Researcher: The target is bacteriophage lambda head decoration protein D: MTPEFSTETYTPDRLLYSTDGIRTGEETVLGGQGVLARGTVVARDGADKLVPVDSGSGTQSVQTAVAILAADVDTSGGDVAAPLYYAGEFNEGRVSFGGTDTADTHRDAMRQRGLFLRTALPA

The starting nanobody, numbered sequentially along its chain, is: QVQLVESGGRLVQTGGSLRLSCAASGDTSSIYEMGWFRQAPGKEREFVAAILLLVNYAYYADSVAGRFTISRDNAKNTVALQMNSLKPEDTAIYYCAAAALEGDGNLGPYWGQGTQVTVSS

Predicted starting complex, target first:
């Protein structure tokens, strides 16, 4: 991800709710999925490559959230290594899911892994 | 309450190299991204490079990709911009920027005062 590509502004995104408890790493994102945005909640496919989490997938591992993409990744050129958040606190309105999933689909499972979805706004 | 101070800008010849540094001070514990922007006379400020500090992930404007490298410096909350193969069109004031989370959400962006880079033909 870049800051907004406007030449006049730098508008930091609000994906992170806090920096407390952030755990990070890197894994391979499956090629051929176009651009996946920072904030996409991902799961591992049958070959341990990352795809958007999708509770409706026929592949059981794809139904379980494991991380959140820390940067935009362009997969059109094939598999690509991507930075990830494995734990932390995130603004619920800034994450996205595969299929027709929502935060409610994954909230409990994500919490058990240490991925905490917070409703926005800090007072 | 983050203050940013750039250093390293100077006059260099076309084809030369230069390393800029940006040091953050104040309430720096929640900085998660730092980057560089530049502004040439009569032009709008434009993005140059940024690094997501928590994942150590750098990204660049197309105009500088392959020539410039942003990295964390050895000093805490310091980033550097190594600029190689400099061209006259790289002449600009270079500004450091940072994003920080303080308490309850994104704060910023924070900006430095700028450092002048001049590339002579």
């Amino acid at each position: 991800m870049t800051p907004e590509f406007s030449t006049e502004t730098y508008t930091p995104d609000r994906l992170l709710y806090s920096t407390d408890g952030i755990r990070t790493g890197e894994e391979t994102v499956l090629g051929g999925q176009g651009v996946l945005a920072r904030g996409t909640v991902v799961a591992r496919d049958g070959a341990d490559k990352l795809v958007p989490v999708d509770s409706g997938s026929g592949t059981q591992s794809v139904q379980t959230a494991v991380a959140i993409l820390a940067a935009d990744v362009d997969t059109s050129g094939g598999d690509v290594a991507a930075p990830l958040y494995y734990a932390g606190e995130f603004n619920e309105g800034r994450v996205s899911f595969g299929g027709t999933d929502t935060a409610d689909t994954h909230r409990d499972a994500m919490r058990q892994r240490g991925l905490f979805l917070r409703t926005a706004l800090p007072a | 309450q983050v203050q940013l101070v750039e250093s390293g800008g100077r006059l260099v010849q076309t084809g030369g190299s230069l390393r800029l540094s940006c040091a953050a001070s104040g309430d720096t514990s929640s900085i998660y991204e730092m980057g560089w922007f530049r502004q040439a006379p009569g032009k709008e400020r434009e993005f140059v490079a940024a690094i997501l500090l928590l994942v150590n992930y750098a990204y660049y404007a197309d105009s500088v990709a392959g020539r410039f490298t942003i990295s964390r410096d050895n000093a805490k909350n310091t980033v550097a911009l190594q600029m190689n193969s400099l061209k006259p069109e790289d002449t600009a004031i270079y500004y450091c920027a940072a994003a920080a989370l303080e308490g309850d959400g994104n704060l910023g962006p924070y900006w430095g005062q700028g450092t002048q880079v001049t590339v002579s033909s």

Modeller: Nothing here comes from an assay; the structures and all effects on binding are computed predictions.

Researcher: Is Y57M, in the binder's CDR2, favourable or unfavourable for binding?

Modeller: It is predicted to be strongly unfavourable. Tyr57 rests against the target's Ala71 and Pro83, and with methionine there is no reliable placement of the binder. A flexible chain may be a poor substitute for a flat ring on this surface.

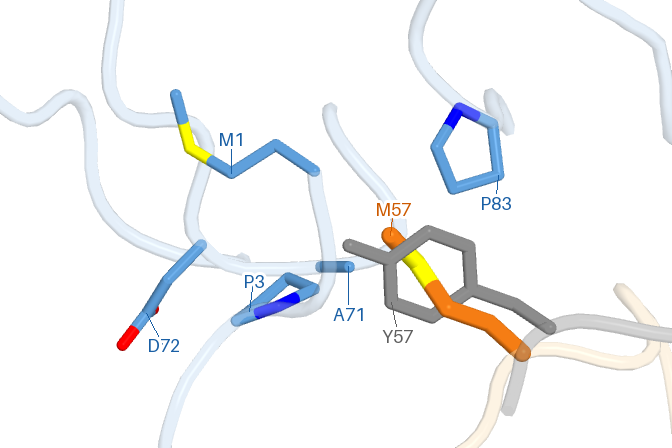
Y57M near target Ala71 and Pro83, with the old side chain gray, the new one orange and target residues blue. Only one of the repeated predictions is pictured each time, with dashes for its possible hydrogen bonds; the text goes by what most predictions agree on, which may be fewer bonds.

Researcher: Would Y32D in CDR1, with A99G and N106D in CDR3, be a gain or a loss for the starting design?

Modeller: A predicted loss. Asp32 still touches target Leu16 but lacks tyrosine's hydrogen bond to the target's Asp13 backbone. Gly99 trades packing against target Tyr10 and Pro12 for a backbone hydrogen bond to Tyr10, and Asp106 lets go of target Arg14. New contacts elsewhere do not compensate, and no one mutation can be blamed.

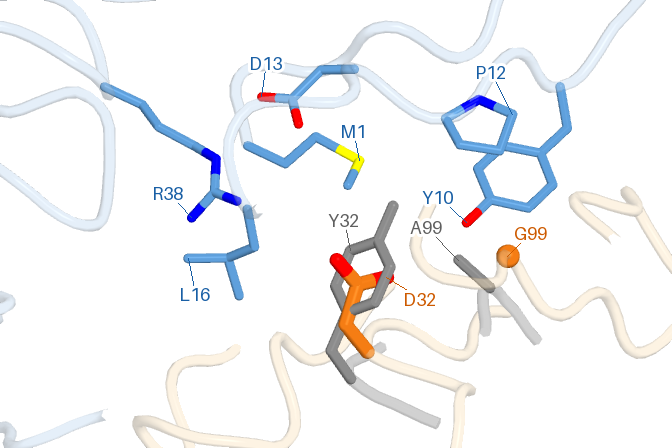
Y32D and A99G with target Tyr10, Pro12, Asp13 and Leu16.

Researcher: Is Y57N expected to enhance or reduce affinity?

Modeller: It is expected to reduce it sharply. As with methionine, no trustworthy complex emerges. Small, polar asparagine probably cannot cover the target's Ala71 and Pro83 as the ring does.

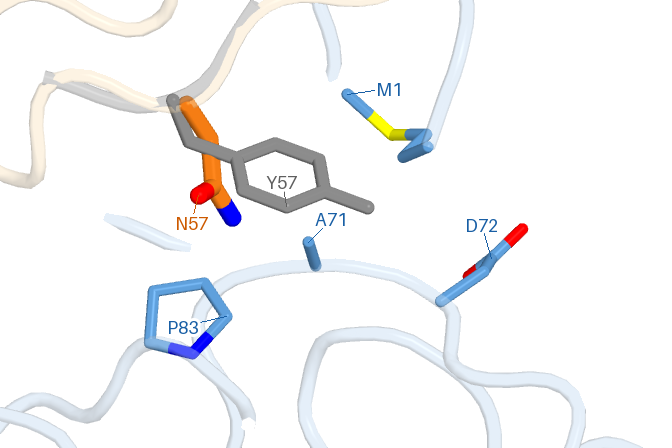
Y57N laid onto the earlier pose, beside target Ala71 and Pro83.

Researcher: Is binding diminished in the variant with S30D, L52I and L101I, one in each CDR?

Modeller: Yes, predicted binding is diminished. Asp30 loses a faint touch on target Thr19, while Ile52 settles against target Ala71. Ile101 keeps the target's Leu16 but loses its Ser18, and binder Tyr32 comes off Leu16. Thinner packing on that target loop may be the cost.

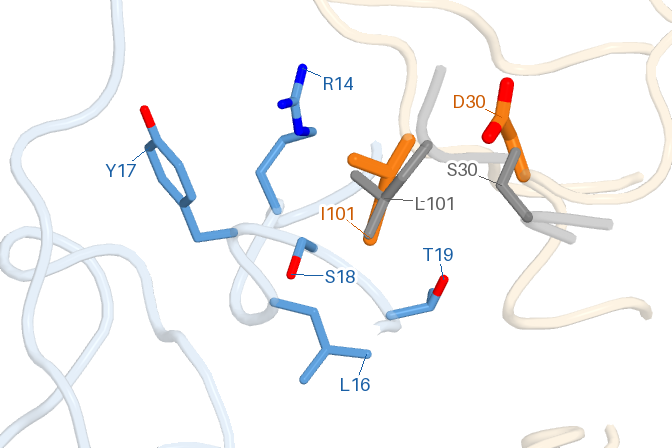
L101I and S30D near target Leu16, Ser18 and Thr19.

Researcher: Does Y57W improve recognition of the target?

Modeller: Yes, modelled recognition improves, making this the best design so far. Trp57 keeps the target's Ala71 and Pro83 and adds Ala82, suggesting that a broader ring suits this nonpolar patch. The pose also shifts, parting binder Glu44 from the like-charged target Glu8, which may help.

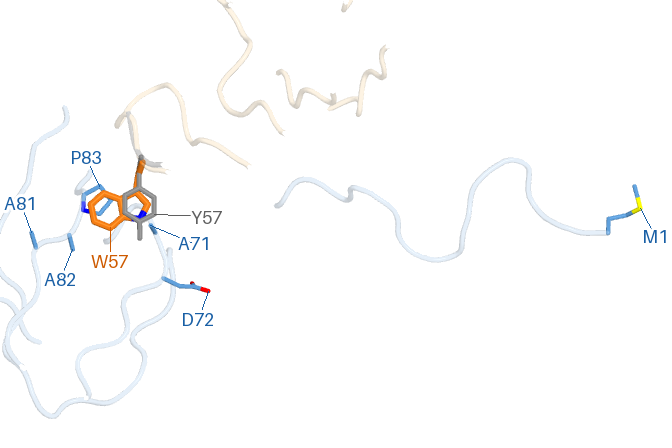
Y57W against target Ala71, Ala82 and Pro83.

Researcher: With Trp57 carried forward, are the CDR3 mutations A99F, G105D and N106G favourable or unfavourable?

Modeller: Unfavourable, by prediction. Phe99 holds target Tyr10 but not Pro12, and Asp105 loses glycine's backbone hydrogen bond to target Arg14. Position 106 has no stable contact before or after. The binder moves and its Glu33, Ala97 and Leu107 lose packing too, so the damage may be spread out.

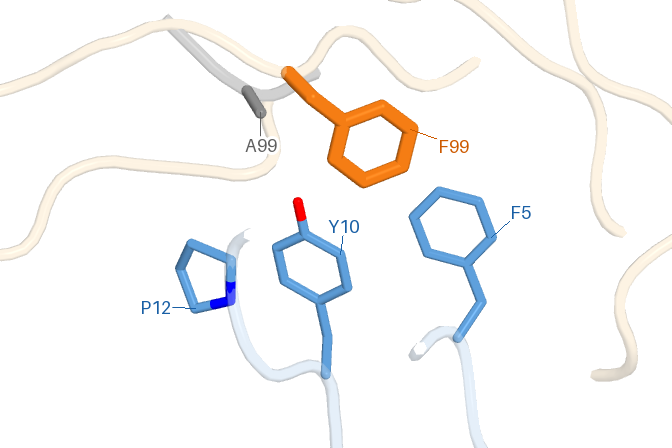
A99F among target Phe5, Tyr10 and Pro12.

Researcher: Would S30N in CDR1, with L101D and L107Y in CDR3, be a gain or a loss?

Modeller: A computed loss. Asn30 only grazes target Thr19, as serine does. In a shifted pose, Asp101 leaves the target's Leu16 and Ser18 to hydrogen-bond with its Thr19 backbone. Tyr107 keeps target Pro12 and Arg14 and bonds to the Leu16 backbone. Polar groups must shed water to pair up, so these bonds may not repay the lost leucine packing.

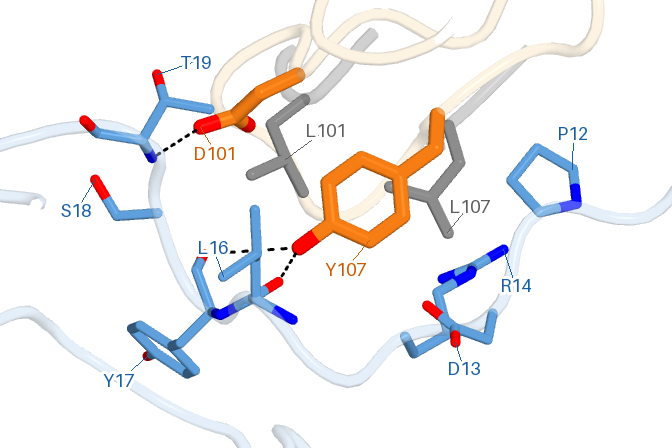
L107Y and L101D with target Pro12, Arg14, Leu16 and Thr19.

Researcher: Is P109V, in CDR3, expected to be affinity-enhancing or affinity-reducing?

Modeller: Expected to be neither, so Pro109 stays. Valine lies against the target's Tyr10 and Pro12 just as proline does, and either compact nonpolar side chain seems to serve.

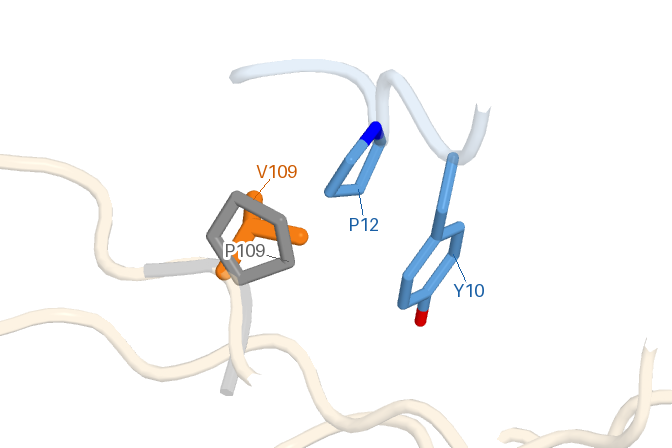
P109V beside target Tyr10 and Pro12.

Researcher: Is binding diminished with L52E in CDR2 plus G103S and P109H in CDR3?

Modeller: Yes, greatly, in the prediction. Beforehand, Leu52 touches target Ala71, Pro109 touches target Tyr10 and Pro12, and Gly103 has no lasting partner. The variant cannot be placed reliably, so I can only infer that more polar groups at those two packing sites are unwelcome.

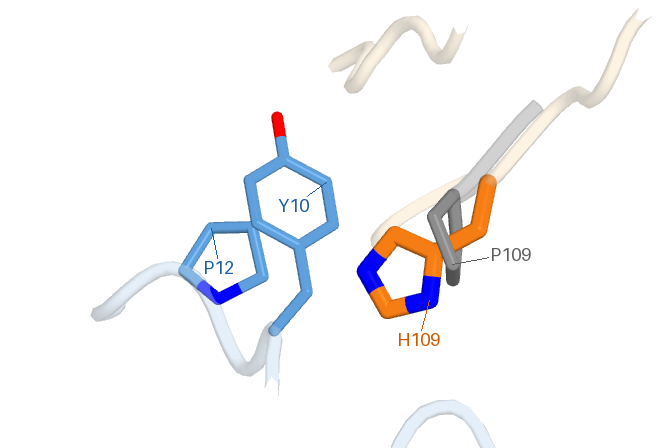
P109H near target Tyr10 and Pro12.

Researcher: Does combining Y32L, the reversion W57Y and P109V improve recognition?

Modeller: No, predicted recognition is about the same, and none of them is kept. Leu32 retains target Leu16 without the bond to the Asp13 backbone, Tyr57 gives up target Ala82, and Val109 preserves proline's contacts. Since tryptophan beats tyrosine alone and valine looks neutral, Leu32 might be offsetting the reversion, though a pose shift clouds that reading.

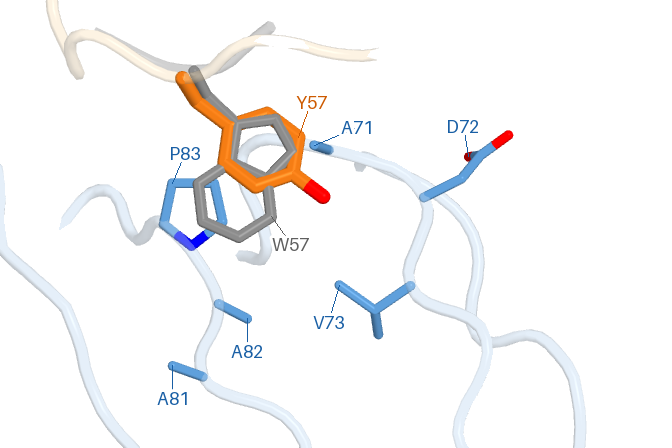
W57Y beside target Ala71, Ala82 and Pro83.

Researcher: Are L52E and L54Y in CDR2, with L107F, favourable or unfavourable?

Modeller: Strongly unfavourable, as modelled. Glu52 exchanges packing on target Ala71 for a hydrogen bond to target Tyr85, and Tyr54 adds target Thr19 to the existing Ile22 contact. The pose changes, Phe107 loses the target's Pro12 and Arg14, and binder Gly105 loses its bond to Arg14. The loosened CDR3 or the new charge could be responsible.

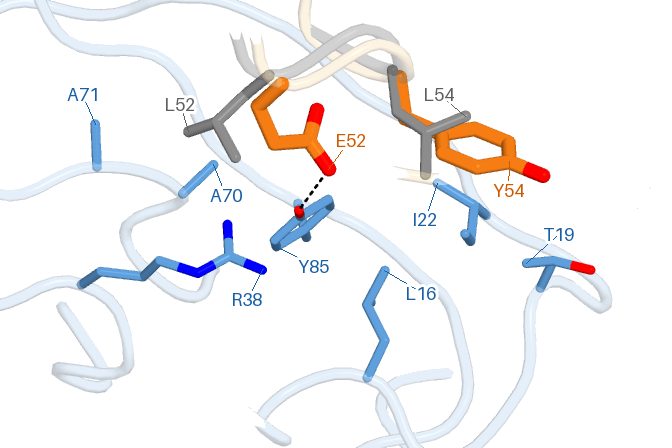
L54Y and L52E with target Thr19, Ile22, Ala71 and Tyr85.

Researcher: Would L101Y alone be a gain or a loss?

Modeller: A loss in predicted binding. Tyr101 keeps target Ser18 but leaves Leu16 for the target's Tyr17, packing against it and bonding to its backbone. This step isolates the position and suggests that leucine's fit matters more than an added hydrogen bond.

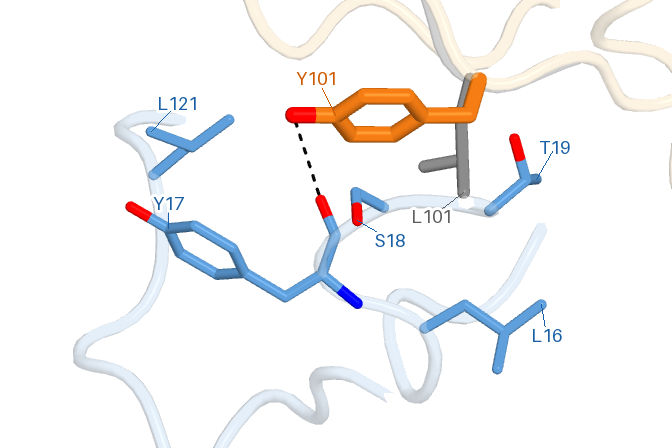
L101Y beside target Leu16, Tyr17 and Ser18.

Researcher: Are Y32L, L54Y and A99F together expected to enhance or reduce affinity?

Modeller: They are expected to enhance it, and all three join Trp57 in the best design so far. Leu32 keeps target Leu16 but drops the Asp13 bond, Tyr54 stays on target Ile22, and Phe99 holds target Pro12 without Tyr10. Those contacts hardly explain a gain. However, the binder resettles, its Glu33 reaching target Pro12 and its framework Phe47 forming a backbone-to-backbone hydrogen bond with target Glu8. The benefit may lie there, although Glu33 also nears the like-charged target Asp13. Each mutation has appeared in a neutral or losing combination, so context seems to matter.

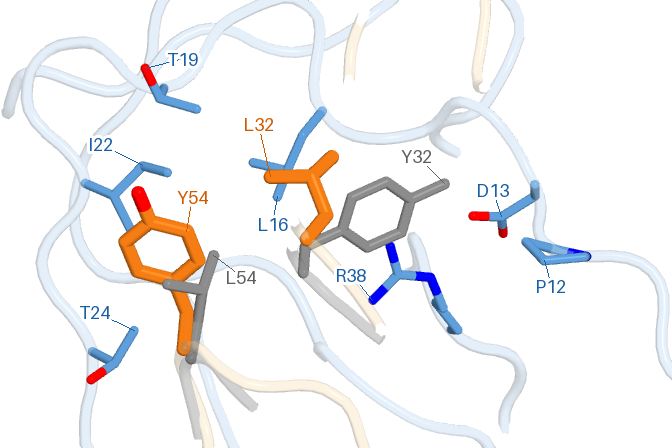
L54Y and Y32L with target Asp13, Leu16 and Ile22.

Researcher: On that new background, is binding diminished by L32F?

Modeller: No, it is predicted to be about the same, and Leu32 stays. Phe32 reaches target Pro12 as well as Leu16, and other contacts form nearby. But binder Glu33 loses Pro12 and binder Phe47 loses its backbone bond, so the changes plausibly cancel.

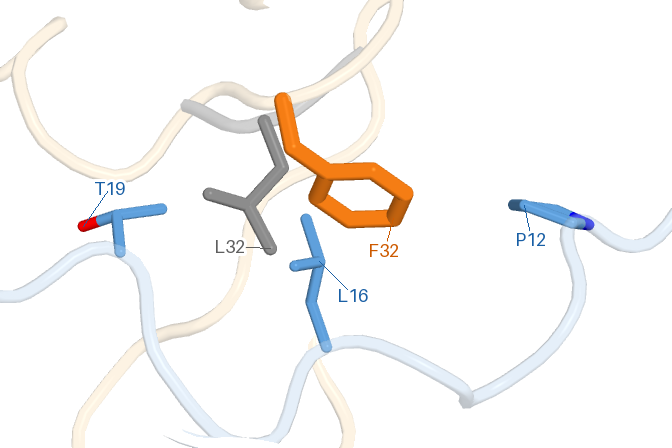
L32F near target Pro12, Leu16 and Thr19.

Researcher: Does Y59R in CDR2, with L101W and L107I, confer better recognition?

Modeller: No, computed recognition worsens greatly. Arg59 replaces packing against target Tyr10 with a hydrogen bond. Trp101 keeps target Ser18 and engages Tyr17, much as the unfavourable tyrosine does, while Ile107 keeps target Arg14 but loses Pro12. The pose shifts and binder Phe47's backbone bond goes. A weaker hold on the target from Glu8 to Pro12 may contribute.

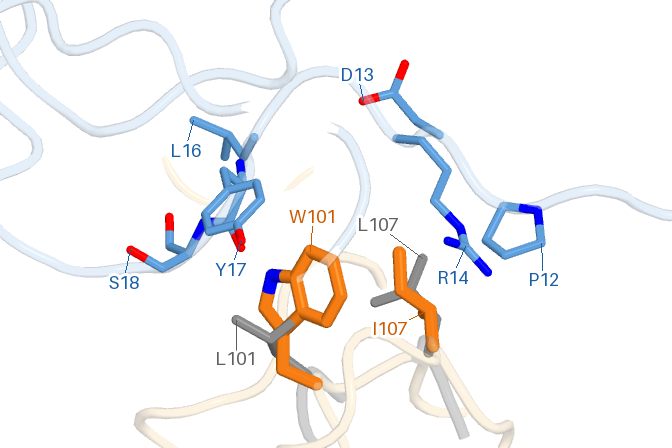
L101W and L107I near target Pro12, Arg14 and Tyr17, with the old binder laid onto the new pose.

Researcher: Is F99Y favourable or unfavourable?

Modeller: Predicted to be unfavourable. Tyr99 touches target Tyr10 in addition to Pro12, but the binder moves, losing its Glu33 packing on Pro12 and its Phe47 bond to target Glu8. Accommodating the hydroxyl may be costly. The neutral L32F loses those same contacts, so they are not the whole explanation.

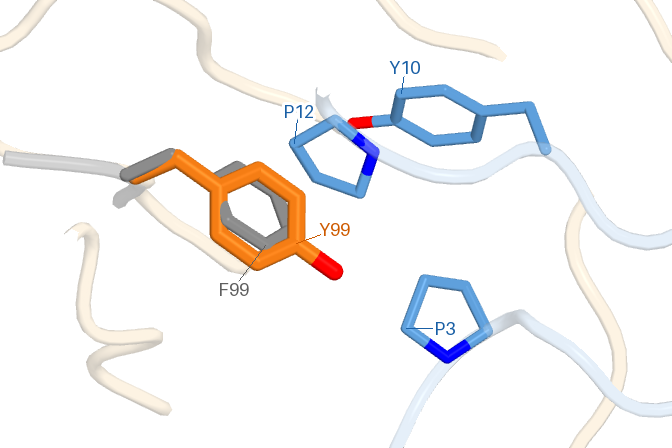
F99Y among target Pro3, Tyr10 and Pro12.

Researcher: Would A58P and Y59M in CDR2, with G103S, be a gain or a loss?

Modeller: A predicted gain, giving a new best design so far. Pro58 makes no stable target contact, like the alanine before it, Met59 keeps the packing against target Tyr10, and Ser103 just brushes target Pro122. Elsewhere, binder Trp57 regains target Ala82, and binder Leu101 and Gly105 engage target Arg14 as Asn106 releases it. Binder Glu33 also moves clear of target Asp13. The effect looks indirect, perhaps through loop shape, and cannot be assigned to one mutation.

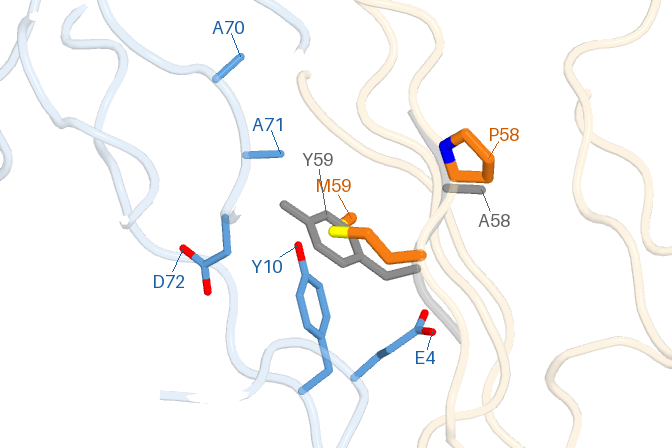
Y59M and A58P with target Tyr10, Ala70 and Ala71.

Researcher: From there, are Y54D, L101F and N106D expected to enhance or reduce affinity?

Modeller: They are expected to reduce it greatly. Asp54 abandons the target's Thr19 and Ile22 for a hydrogen bond to its Tyr85. Phe101 keeps target Ser18 but swaps Arg14 for Tyr17 and Thr19, and Asp106 loses a faint Arg14 contact despite the opposite charge. Uncovering Ile22 and loosening the hold on Arg14 are plausible causes.

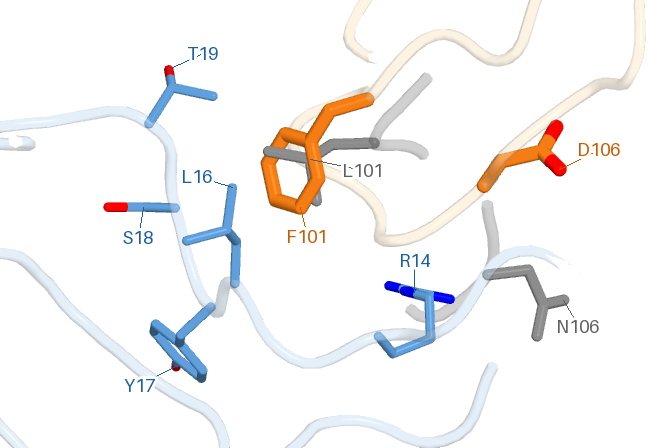
L101F and N106D near target Arg14, Tyr17, Ser18 and Thr19.

Researcher: Which design is best overall?

Modeller: The one carrying Y32L, L54Y, Y57W, A58P, Y59M, A99F and G103S. Its interface is confidently modelled, and it is predicted to bind far better than the start: QVQLVESGGRLVQTGGSLRLSCAASGDTSSILEMGWFRQAPGKEREFVAAILLYVNWPMYADSVAGRFTISRDNAKNTVALQMNSLKPEDTAIYYCAAFALESDGNLGPYWGQGTQVTVSS

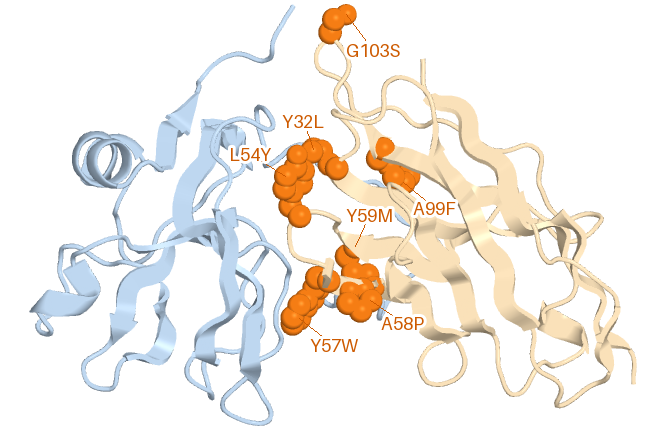
The whole final complex, with the target pale blue, the binder pale orange and side chains that differ from the start as orange spheres.

Researcher: What does this target want from a binder?

Modeller: The predictions favour mostly nonpolar coverage of two regions. In the first, binder position 57 needs an aromatic ring, preferably tryptophan, over the target's Ala71, Ala82 and Pro83. Beside it, binder Val55, never varied, meets target Thr24, Ala70, Pro83 and Tyr85, while tyrosine or leucine at 54 covers target Ile22.

The second is the target loop from Glu8 to Ser18. The binder's Phe37, Phe47, Ala50 and Met59 surround target Tyr10, with binder Glu33 hydrogen-bonding to it. Phenylalanine is preferred to tyrosine at 99, against target Pro12, and leucine or phenylalanine serves at 32, against target Leu16. Leucines at 101 and 107 flank target Arg14, and the binder's Phe47 and Gly105 supply backbone hydrogen bonds.

The predictions argue against methionine or asparagine at 57 and tyrosine at 101. Other replacements for Leu101 or Leu107, and new acidic residues in the CDRs, also fare poorly, though they appear only in combinations. Trading nonpolar packing for a hydrogen bond repeatedly goes with weaker predicted binding.